# How mutations to a nanobody change its predicted grip on a TIGR03067 domain protein

Target, a TIGR03067 domain-containing protein from a Planctomycetota bacterium: MIRTLPLIVIAVALFSGHAAGAQPLTNDDLHGTWTLDEKAATKDQAAAVAAAKAVESFGIVLTTRIARVVFETDGMVAGMWRLDDATATTATLVVQPRGGEERRYALTIDGERMTVAEAPGGLPLIRAKR
Starting binder, a nanobody: QVQLQESGGGLVQAGGSLRLSCTTSGLTSSTFVISWFRQAPGEEREFVGAISWDGSKTDYADSVKGRFTISRDNAKNTFYLQMNSLKTEDTAVYYCAAVKLGASTPFELFDYWGQGTQVTVSS

Folding the sequences together gives this model.
Amino acid sequence: MIRTLPLIVIAVALFSGHAAGAQPLTNDDLHGTWTLDEKAATKDQAAAVAAAKAVESFGIVLTTRIARVVFETDGMVAGMWRLDDATATTATLVVQPRGGEERRYALTIDGERMTVAEAPGGLPLIRAKR
Amino acid sequence: QVQLQESGGGLVQAGGSLRLSCTTSGLTSSTFVISWFRQAPGEEREFVGAISWDGSKTDYADSVKGRFTISRDNAKNTFYLQMNSLKTEDTAVYYCAAVKLGASTPFELFDYWGQGTQVTVSS
Repeated sequence: MIRTLPLIVIAVALFSGHAAGAQPLTNDDLHGTWTLDEKAATKDQAAAVAAAKAVESFGIVLTTRIARVVFETDGMVAGMWRLDDATATTATLVVQPRGGEERRYALTIDGERMTVAEAPGGLPLIRAKR
Repeated sequence: QVQLQESGGGLVQAGGSLRLSCTTSGLTSSTFVISWFRQAPGEEREFVGAISWDGSKTDYADSVKGRFTISRDNAKNTFYLQMNSLKTEDTAVYYCAAVKLGASTPFELFDYWGQGTQVTVSS
């Protein structure tokens, strides 16, 4: 009796590097309103905190398709957005204003906290309650 | 040209009161926040409090809350620091500053500072 050899189906688990829970940031992970995290600010940031508290809507708002970045007292950057180079904790926020140059923001996410390399005074942000 | 000038410093006994003034010129924009800072000898500059340009928002360091009040003269570009219940640890050079956030890459913080006024609180 000749034994039938089964076809070996090799599932090539091509390198993904994905252990459970270590996924890159997605747009859904960043949706919401990110406001000044005053409690996380240091003493060296006190002047910047004072100025930011006087700015209406200081921070970042990310909806499904539109970002609004308010880091200055009398202006904002708003437009469609995407994430580039996302890791589990970092990404580049890319905002394309209508009729303007692309703006890039280096984000680091730690739970409900965000730091932005381009934020004035190095001010930290926190996700506002929904 | 932006200029800030403090006045009203001096010697006062503990428990006393003093009012500092910050006269500003060359600040024609509502985008500045006026802040008070202080520096004791051998220490880093410490935030005291701030007021928005239109006077609608104020903030204070915990160490001075309830004792110090910042206000604006509505008709002028003059800001005040009213200091009550003074303590010896309030002894410092007091500075006013005009602070504005500007967004660029990298970030910007625009600040203009006065020369300072000495406050000395004796026991």

Where does the starting nanobody sit? Its long CDR3 loop does most of the work. V99, L101 and L109 pack against a run of target alanines (A47, A48, A51, A52), L101 also reaches the target's F58 and P120, A103 meets F71 and E72, and F107 lies on E118, A119 and P120. From CDR1, V33 packs on A51 and T31 contacts T73 and D74. Framework residues F37 and F47 touch A47 and A50, while D59 in CDR2 forms a salt bridge with K53, though the target's acidic E38 is also close.

Both chains are numbered sequentially from their first residue. All structures and binding effects described here are computed from models, and no experiment has tested them.

## 1. D59E and F107V

What happens when D59 in CDR2 becomes the longer acid E, and F107 in CDR3 becomes V? Predicted binding is weaker, so the start remains the running best. D59 pairs with the target's K53, and F107 packs on E118, A119 and P120; the mutant has no reliably modeled placement for either replacement. Valine is smaller than phenylalanine and has no ring, so it probably covers less of the target, but the two mutations cannot be separated.

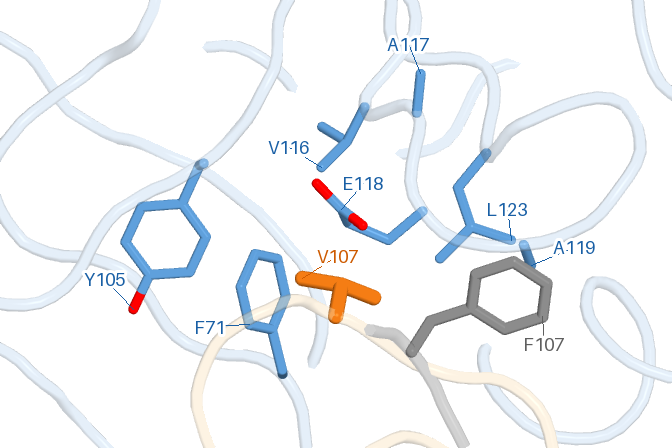
F107V on the binder, old side chain gray and new one orange, with target residues F71, Y105, V116, A117, E118, A119 and L123 in blue. In every panel, a dashed line is a polar contact in that particular model; the discussion ignores those that don't recur across predictions.

## 2. D59S, L101E and G102N

Can CDR2 carry S at position 59 while CDR3 takes E at 101 and N at 102? This mutant is predicted to bind more weakly, and the running best stays as it is. D59 loses the charge that pairs with K53. L101 sits among A51, A52, F58 and P120, a largely nonpolar pocket where a charged glutamate is likely unwelcome. G102 makes only light contact with F71, E72 and P120. The model gives no dependable pose for the trio, so the blame stays shared.

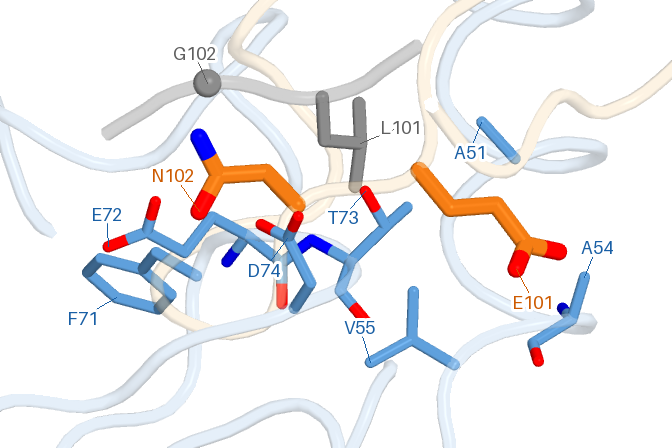
L101E and G102N laid onto the earlier design's pose, near target residues A51, A54, V55, F71, E72, T73 and D74.

## 3. L109V and F110Y

What do two conservative changes near the end of CDR3 do, L109 to V and F110 to Y? Predicted affinity increases, and both mutations carry forward. L109 packs on the target's A48; V109 keeps that contact and adds P120. Position 110 has no steady target contact before or after. Elsewhere, V33 gains packing on A54. The shorter valine may simply fit better against these small residues, though the part played by Y110 is unresolved.

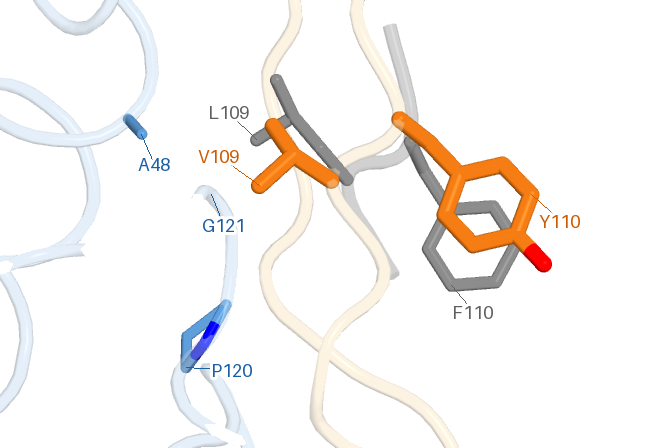
L109V and F110Y on the binder, with target residues A48, P120 and G121.

## 4. V99T and E108R

How does the running best respond when V99 becomes T and E108 becomes R, both in CDR3? Predicted binding is improved, and T99 and R108 join the running best. T99 still packs on A47 and A51, plausibly because threonine is close to valine in size. E108 only grazes P120, and R108 has no steady contact. The pose shifts: the T105 side chain gains a hydrogen bond to the backbone of R104, F107 reaches F71, and K57 trades A54 for V55, while L101 gives up F58 and P120. Which mutation drives the shift is unclear.

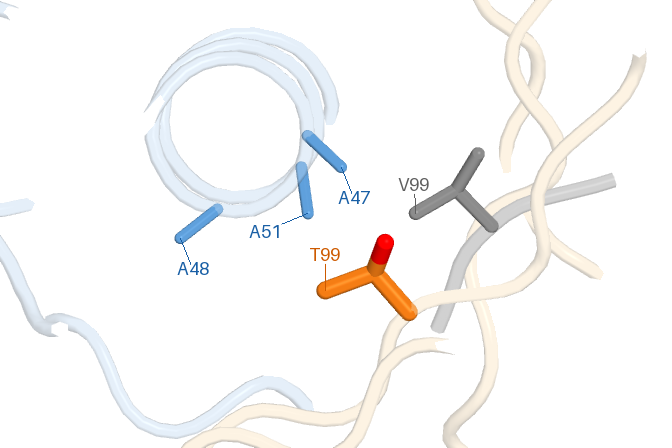
V99T on the binder, with target residues A47, A48 and A51.

## 5. T31P and P106I

What if a proline enters CDR1 at T31 while the proline at 106 in CDR3 gives way to I? The mutant is predicted to diminish binding by a wide margin, leaving the running best in place. T31 makes a backbone hydrogen bond to T73 and packs on D74; P106 packs on R104. Neither new residue has a trustworthy modeled position. Proline is rigid and lacks a backbone N–H, which may disturb the T31 contact, but P106I could equally matter.

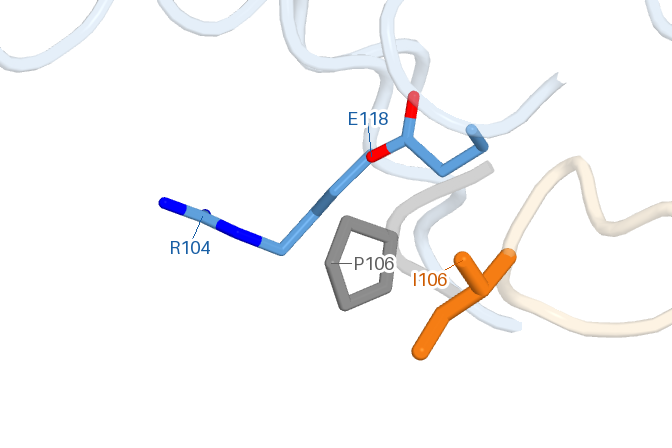
P106I on the binder, with target residues R104 and E118.

## 6. S35R, K100S and V109H

Does the interface accept R at S35 in CDR1, along with S at K100 and H at V109 in CDR3? Predicted affinity decreases sharply, and the running best does not change. S35 lies lightly against A50, K100 lightly against T73, and V109 packs on A48 and G122. The modeled pose is too uncertain to show what replaces these contacts. Arginine is far bulkier than serine and histidine is more polar than valine, so crowding or lost nonpolar packing are both possible causes.

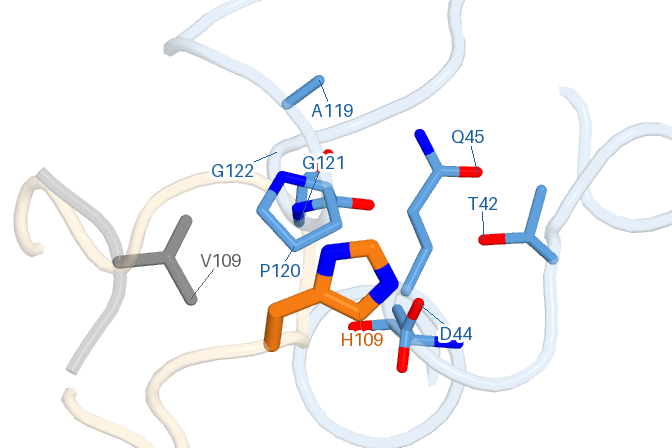
V109H laid onto the earlier design's pose, near target residues T42, D44, Q45, A119, P120, G121 and G122.

## 7. F32Y, S52N and D111E

What follows when F32 in CDR1 becomes Y, S52 in CDR2 becomes N, and D111 in CDR3 becomes E? The mutant is predicted to bind more tightly, and all three mutations are kept. D111 lies only lightly against D44 and A47, whereas E111 packs on A47, perhaps because its side chain is longer. N52 brushes A54; Y32, like F32, has no steady contact. The backbone of A103 also gains a hydrogen bond to E72, while K57 leaves V55 and V109 leaves G122. No single mutation can claim the gain.

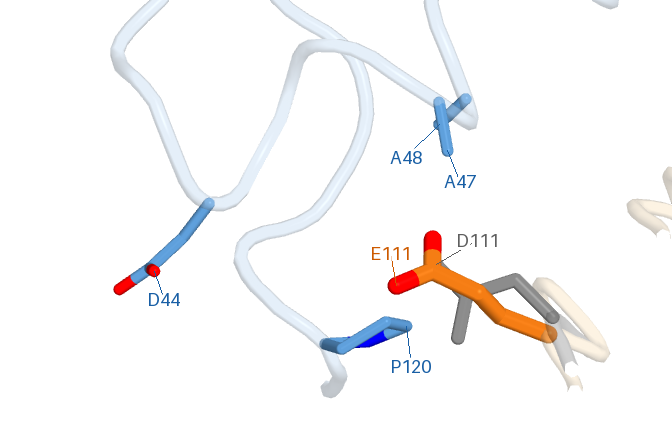
D111E on the binder, with target residues D44, A47, A48 and P120.

## 8. D59S, S104R and V109A

Can S replace D59 in CDR2 when CDR3 also takes R at S104 and A at V109? Predicted binding is much weaker, so the running best holds. D59 makes the salt bridge with K53, which uncharged serine cannot form. S104 sits lightly by the target's R103, where a second arginine would probably face like charge. V109 lightly touches A48, A117, A119 and L123, and alanine offers less surface. No firm pose emerges, and the three effects remain entangled.

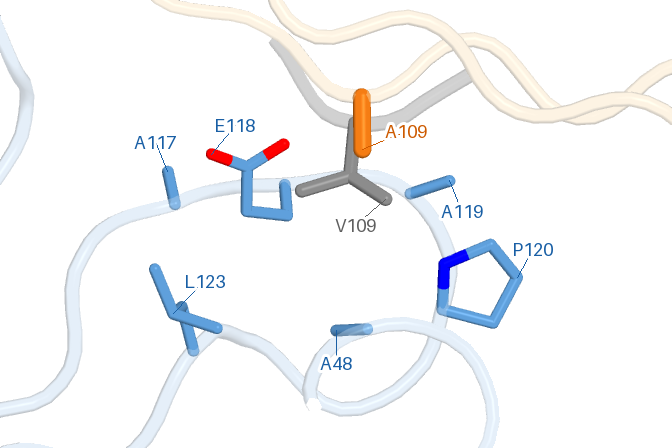
V109A on the binder, with target residues A48, A117, E118, A119, P120 and L123.

## 9. G102R, A103Y and S104Q

What do three larger side chains in a row do at the tip of CDR3: R at G102, Y at A103 and Q at S104? Predicted binding is greatly reduced, and the running best is retained. Yet the new contacts look generous: R102 forms a salt bridge with E72, and Y103 keeps the backbone hydrogen bond to E72 while packing on E72, R103, Y105 and E118. Q104 loses the light touch on R103. Elsewhere, T105 loses both its packing on R103 and its hydrogen bond to R104, and L101 leaves L123. Those losses may outweigh the gains, though the contacts alone do not settle it.

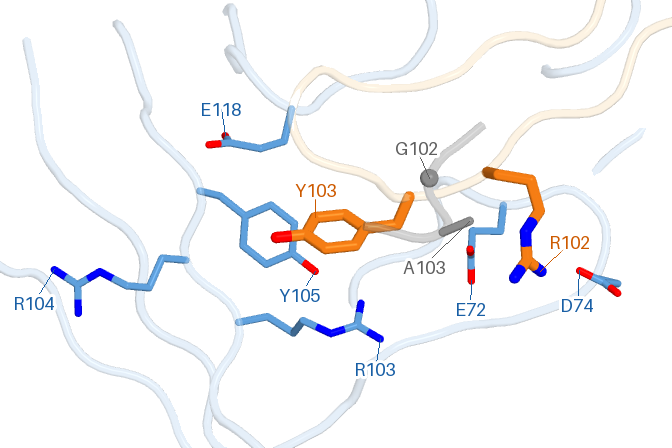
G102R and A103Y on the binder, with target residues E72, D74, R103, R104, Y105 and E118.

## 10. D59E and P106V

Is the acid at 59 interchangeable if D59 becomes E while P106 in CDR3 becomes V? The pair is predicted to bind more weakly, so neither mutation is kept. D59 has a salt bridge with K53; E59 has the same charge but only brushes that lysine, so charge alone seems insufficient. V106 likewise only skims R104, where P106 packs. The A103 backbone bond to E72 disappears, as do contacts from L101 to L123 and T105 to R103, despite new ones from T31 and L101 to T73 and from V33 to A54.

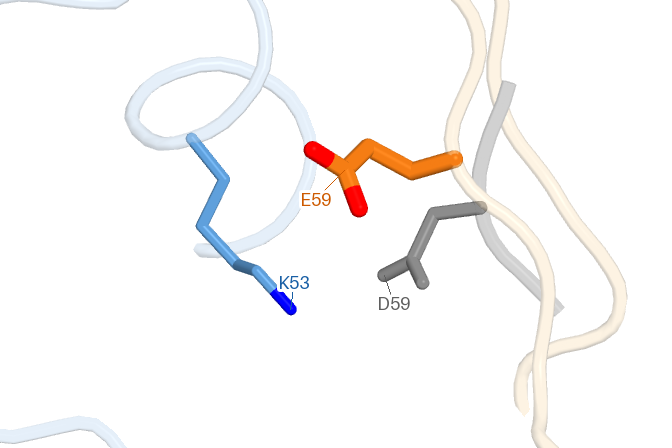
D59E on the binder, with target residue K53.

## 11. T99P and P106I

What becomes of CDR3 when T99 turns into P and P106 into I? Predicted affinity decreases by a large amount, and the running best is untouched. T99 packs on A47 and A51, and P106 on R104; in the mutant neither position has a steady contact, and the binder adopts a different pose. Proline's rigidity at 99 may reshape the loop, but P106I is present too.

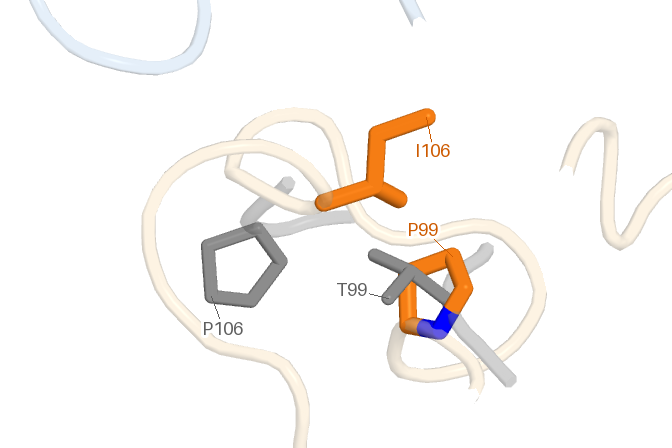
T99P and P106I, with the old binder laid onto the new pose and no target residue close enough to be drawn.

## 12. S29F and P106I

Does I at P106 fare differently beside F at S29 in CDR1? Predicted binding is reduced, and the running best stands. Position 29 has no steady target contact in either version, while the packing of P106 on R104 vanishes with I106. The pose shifts: L101 gains F58 and E72 but leaves L123, W53 gains V55, and the hydrogen bonds from A103 to E72 and T105 to R104 are lost. Losing those two polar links may explain the drop.

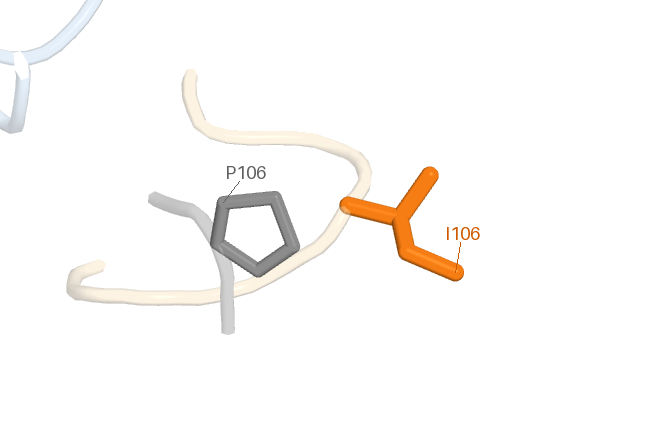
P106I, with the old binder laid onto the new pose and no target residue close enough to be drawn.

## 13. V33T, L101E and V109A

Can three nonpolar positions change together, V33 in CDR1 to T, and L101 and V109 in CDR3 to E and A? Predicted binding is far weaker, and the running best persists. V33 packs on A51, L101 packs on A51, A52 and L123, and V109 lies lightly near A48, A117, A119 and L123. The model finds no convincing pose for the mutant. A charged E101 among nonpolar neighbors is a plausible culprit, but not an isolated one.

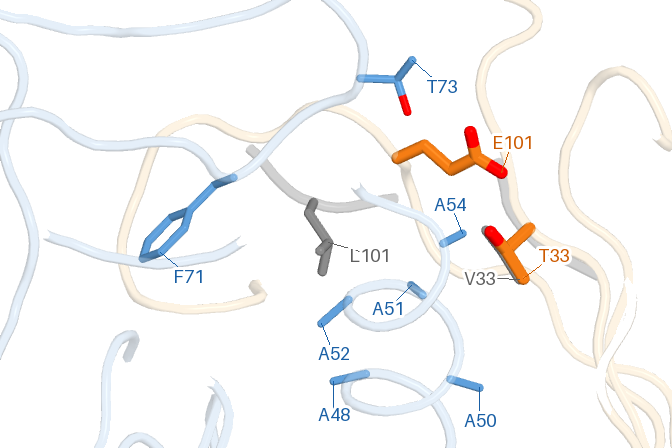
V33T and L101E laid onto the earlier design's pose, near target residues A48, A50, A51, A52, A54, F71 and T73.

## 14. T99L and V109A

What if CDR3 grows at T99, to L, and shrinks at V109, to A? The mutant is predicted to bind much more weakly, so T99 and V109 remain. T99 packs closely on A47 and A51, and V109 has light contacts with A48, A117, A119 and L123. Neither replacement is placed with confidence. Leucine is larger than threonine and may crowd the alanines, though the smaller A109 could contribute as well.

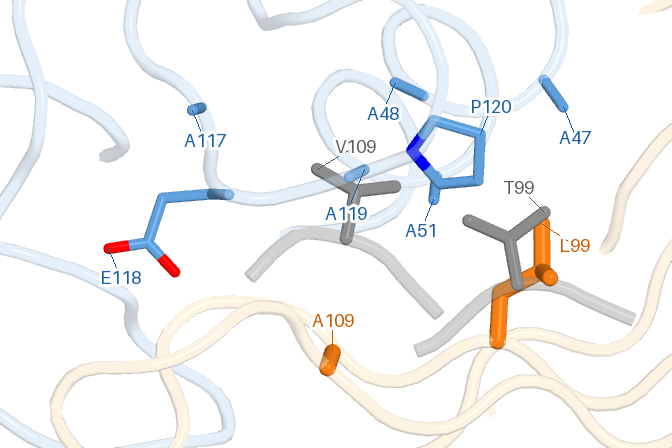
T99L and V109A on the binder, with target residues A47, A48, A51, A117, E118, A119 and P120.

## 15. G102F, S104F and F107N

Can aromatic residues at G102 and S104 stand in for the one at F107, which becomes N? Predicted binding falls steeply, and the running best is unchanged. F107 packs on F71, Y105, V116, A117 and L123 and shares a backbone-to-backbone hydrogen bond with R104, while G102 and S104 only skim E72 and R103. The mutant's pose is unresolved. Polar asparagine likely suits that nonpolar setting poorly, but two bulky additions cloud the verdict.

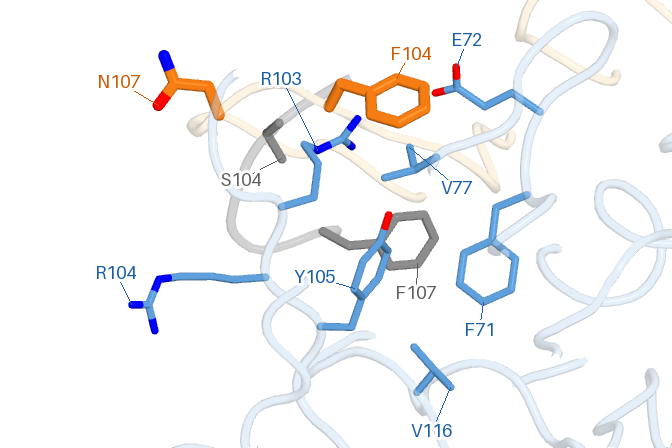
S104F and F107N laid onto the earlier design's pose, near target residues F71, E72, V77, R103, R104, Y105 and V116.

## 16. A103D and E111L

What happens when A103 gains an acid, D, and E111 loses one, becoming L? The pair is predicted to diminish binding strongly, and neither mutation is adopted. L111 still packs on A47, as E111 does. D103, however, sits near the target's D74, where like charges probably repel, and its backbone hydrogen bond goes to R103 instead of E72. T99 also loses its packing on A47. Position 103 looks the likelier problem, without proof.

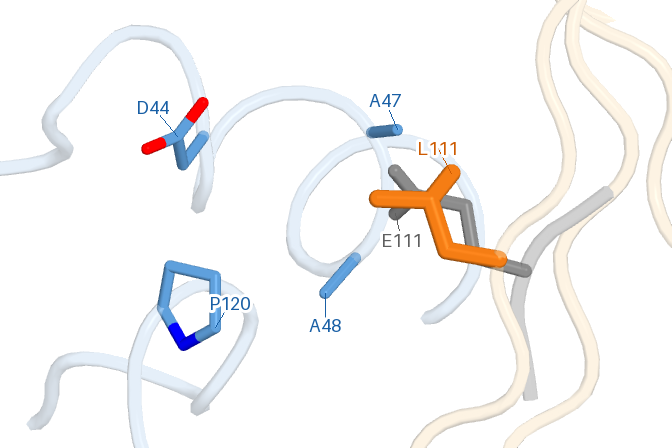
E111L on the binder, with target residues D44, A47, A48 and P120.

## The best design and what this target wants

Which design leads at the end? It is the mutant carrying L109V, F110Y, V99T, E108R, F32Y, S52N and D111E, and its predicted binding is far stronger than the start's.

Final binder: QVQLQESGGGLVQAGGSLRLSCTTSGLTSSTYVISWFRQAPGEEREFVGAINWDGSKTDYADSVKGRFTISRDNAKNTFYLQMNSLKTEDTAVYYCAATKLGASTPFRVYEYWGQGTQVTVSS

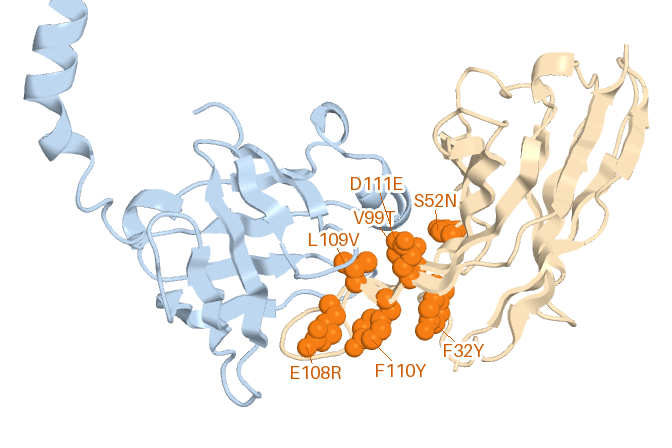
The whole final complex, target pale blue and binder pale orange, with side chains that differ from the start as orange spheres.

What do the predictions favor in a binder here? First, compact side chains against the helical alanines: V33 on A51, T99 on A47 and A51, and L101 on A51, A52 and L123. At 99, valine works and threonine accompanies a gain, while leucine and proline appear only in weaker mutants. Glutamate at 101 does so twice.

Second, an aspartate at 59 facing K53. Serine and even glutamate accompany losses, always alongside other mutations. Third, a large aromatic at 107, set among F71, Y105, V116, A117 and L123; neither valine nor asparagine is favored. Beside it, P106 packs on R104, and every mutant with isoleucine or valine there is predicted to be weaker, while T105 adds a hydrogen bond to R104.

At 109, valine accompanies a gain over leucine, whereas alanine and histidine appear only in losing company. At 103, small alanine is favored over tyrosine or aspartate, even though tyrosine makes more contacts. At 111, glutamate packs on A47 and arrives with a gain; leucine keeps that contact, so its own effect is unknown.

What is best avoided? The predictions disfavor charge in the nonpolar pocket at 101, bulk at the CDR3 tip, and trading established contacts for new ones. Since every mutant combines mutations, these are leanings rather than isolated effects.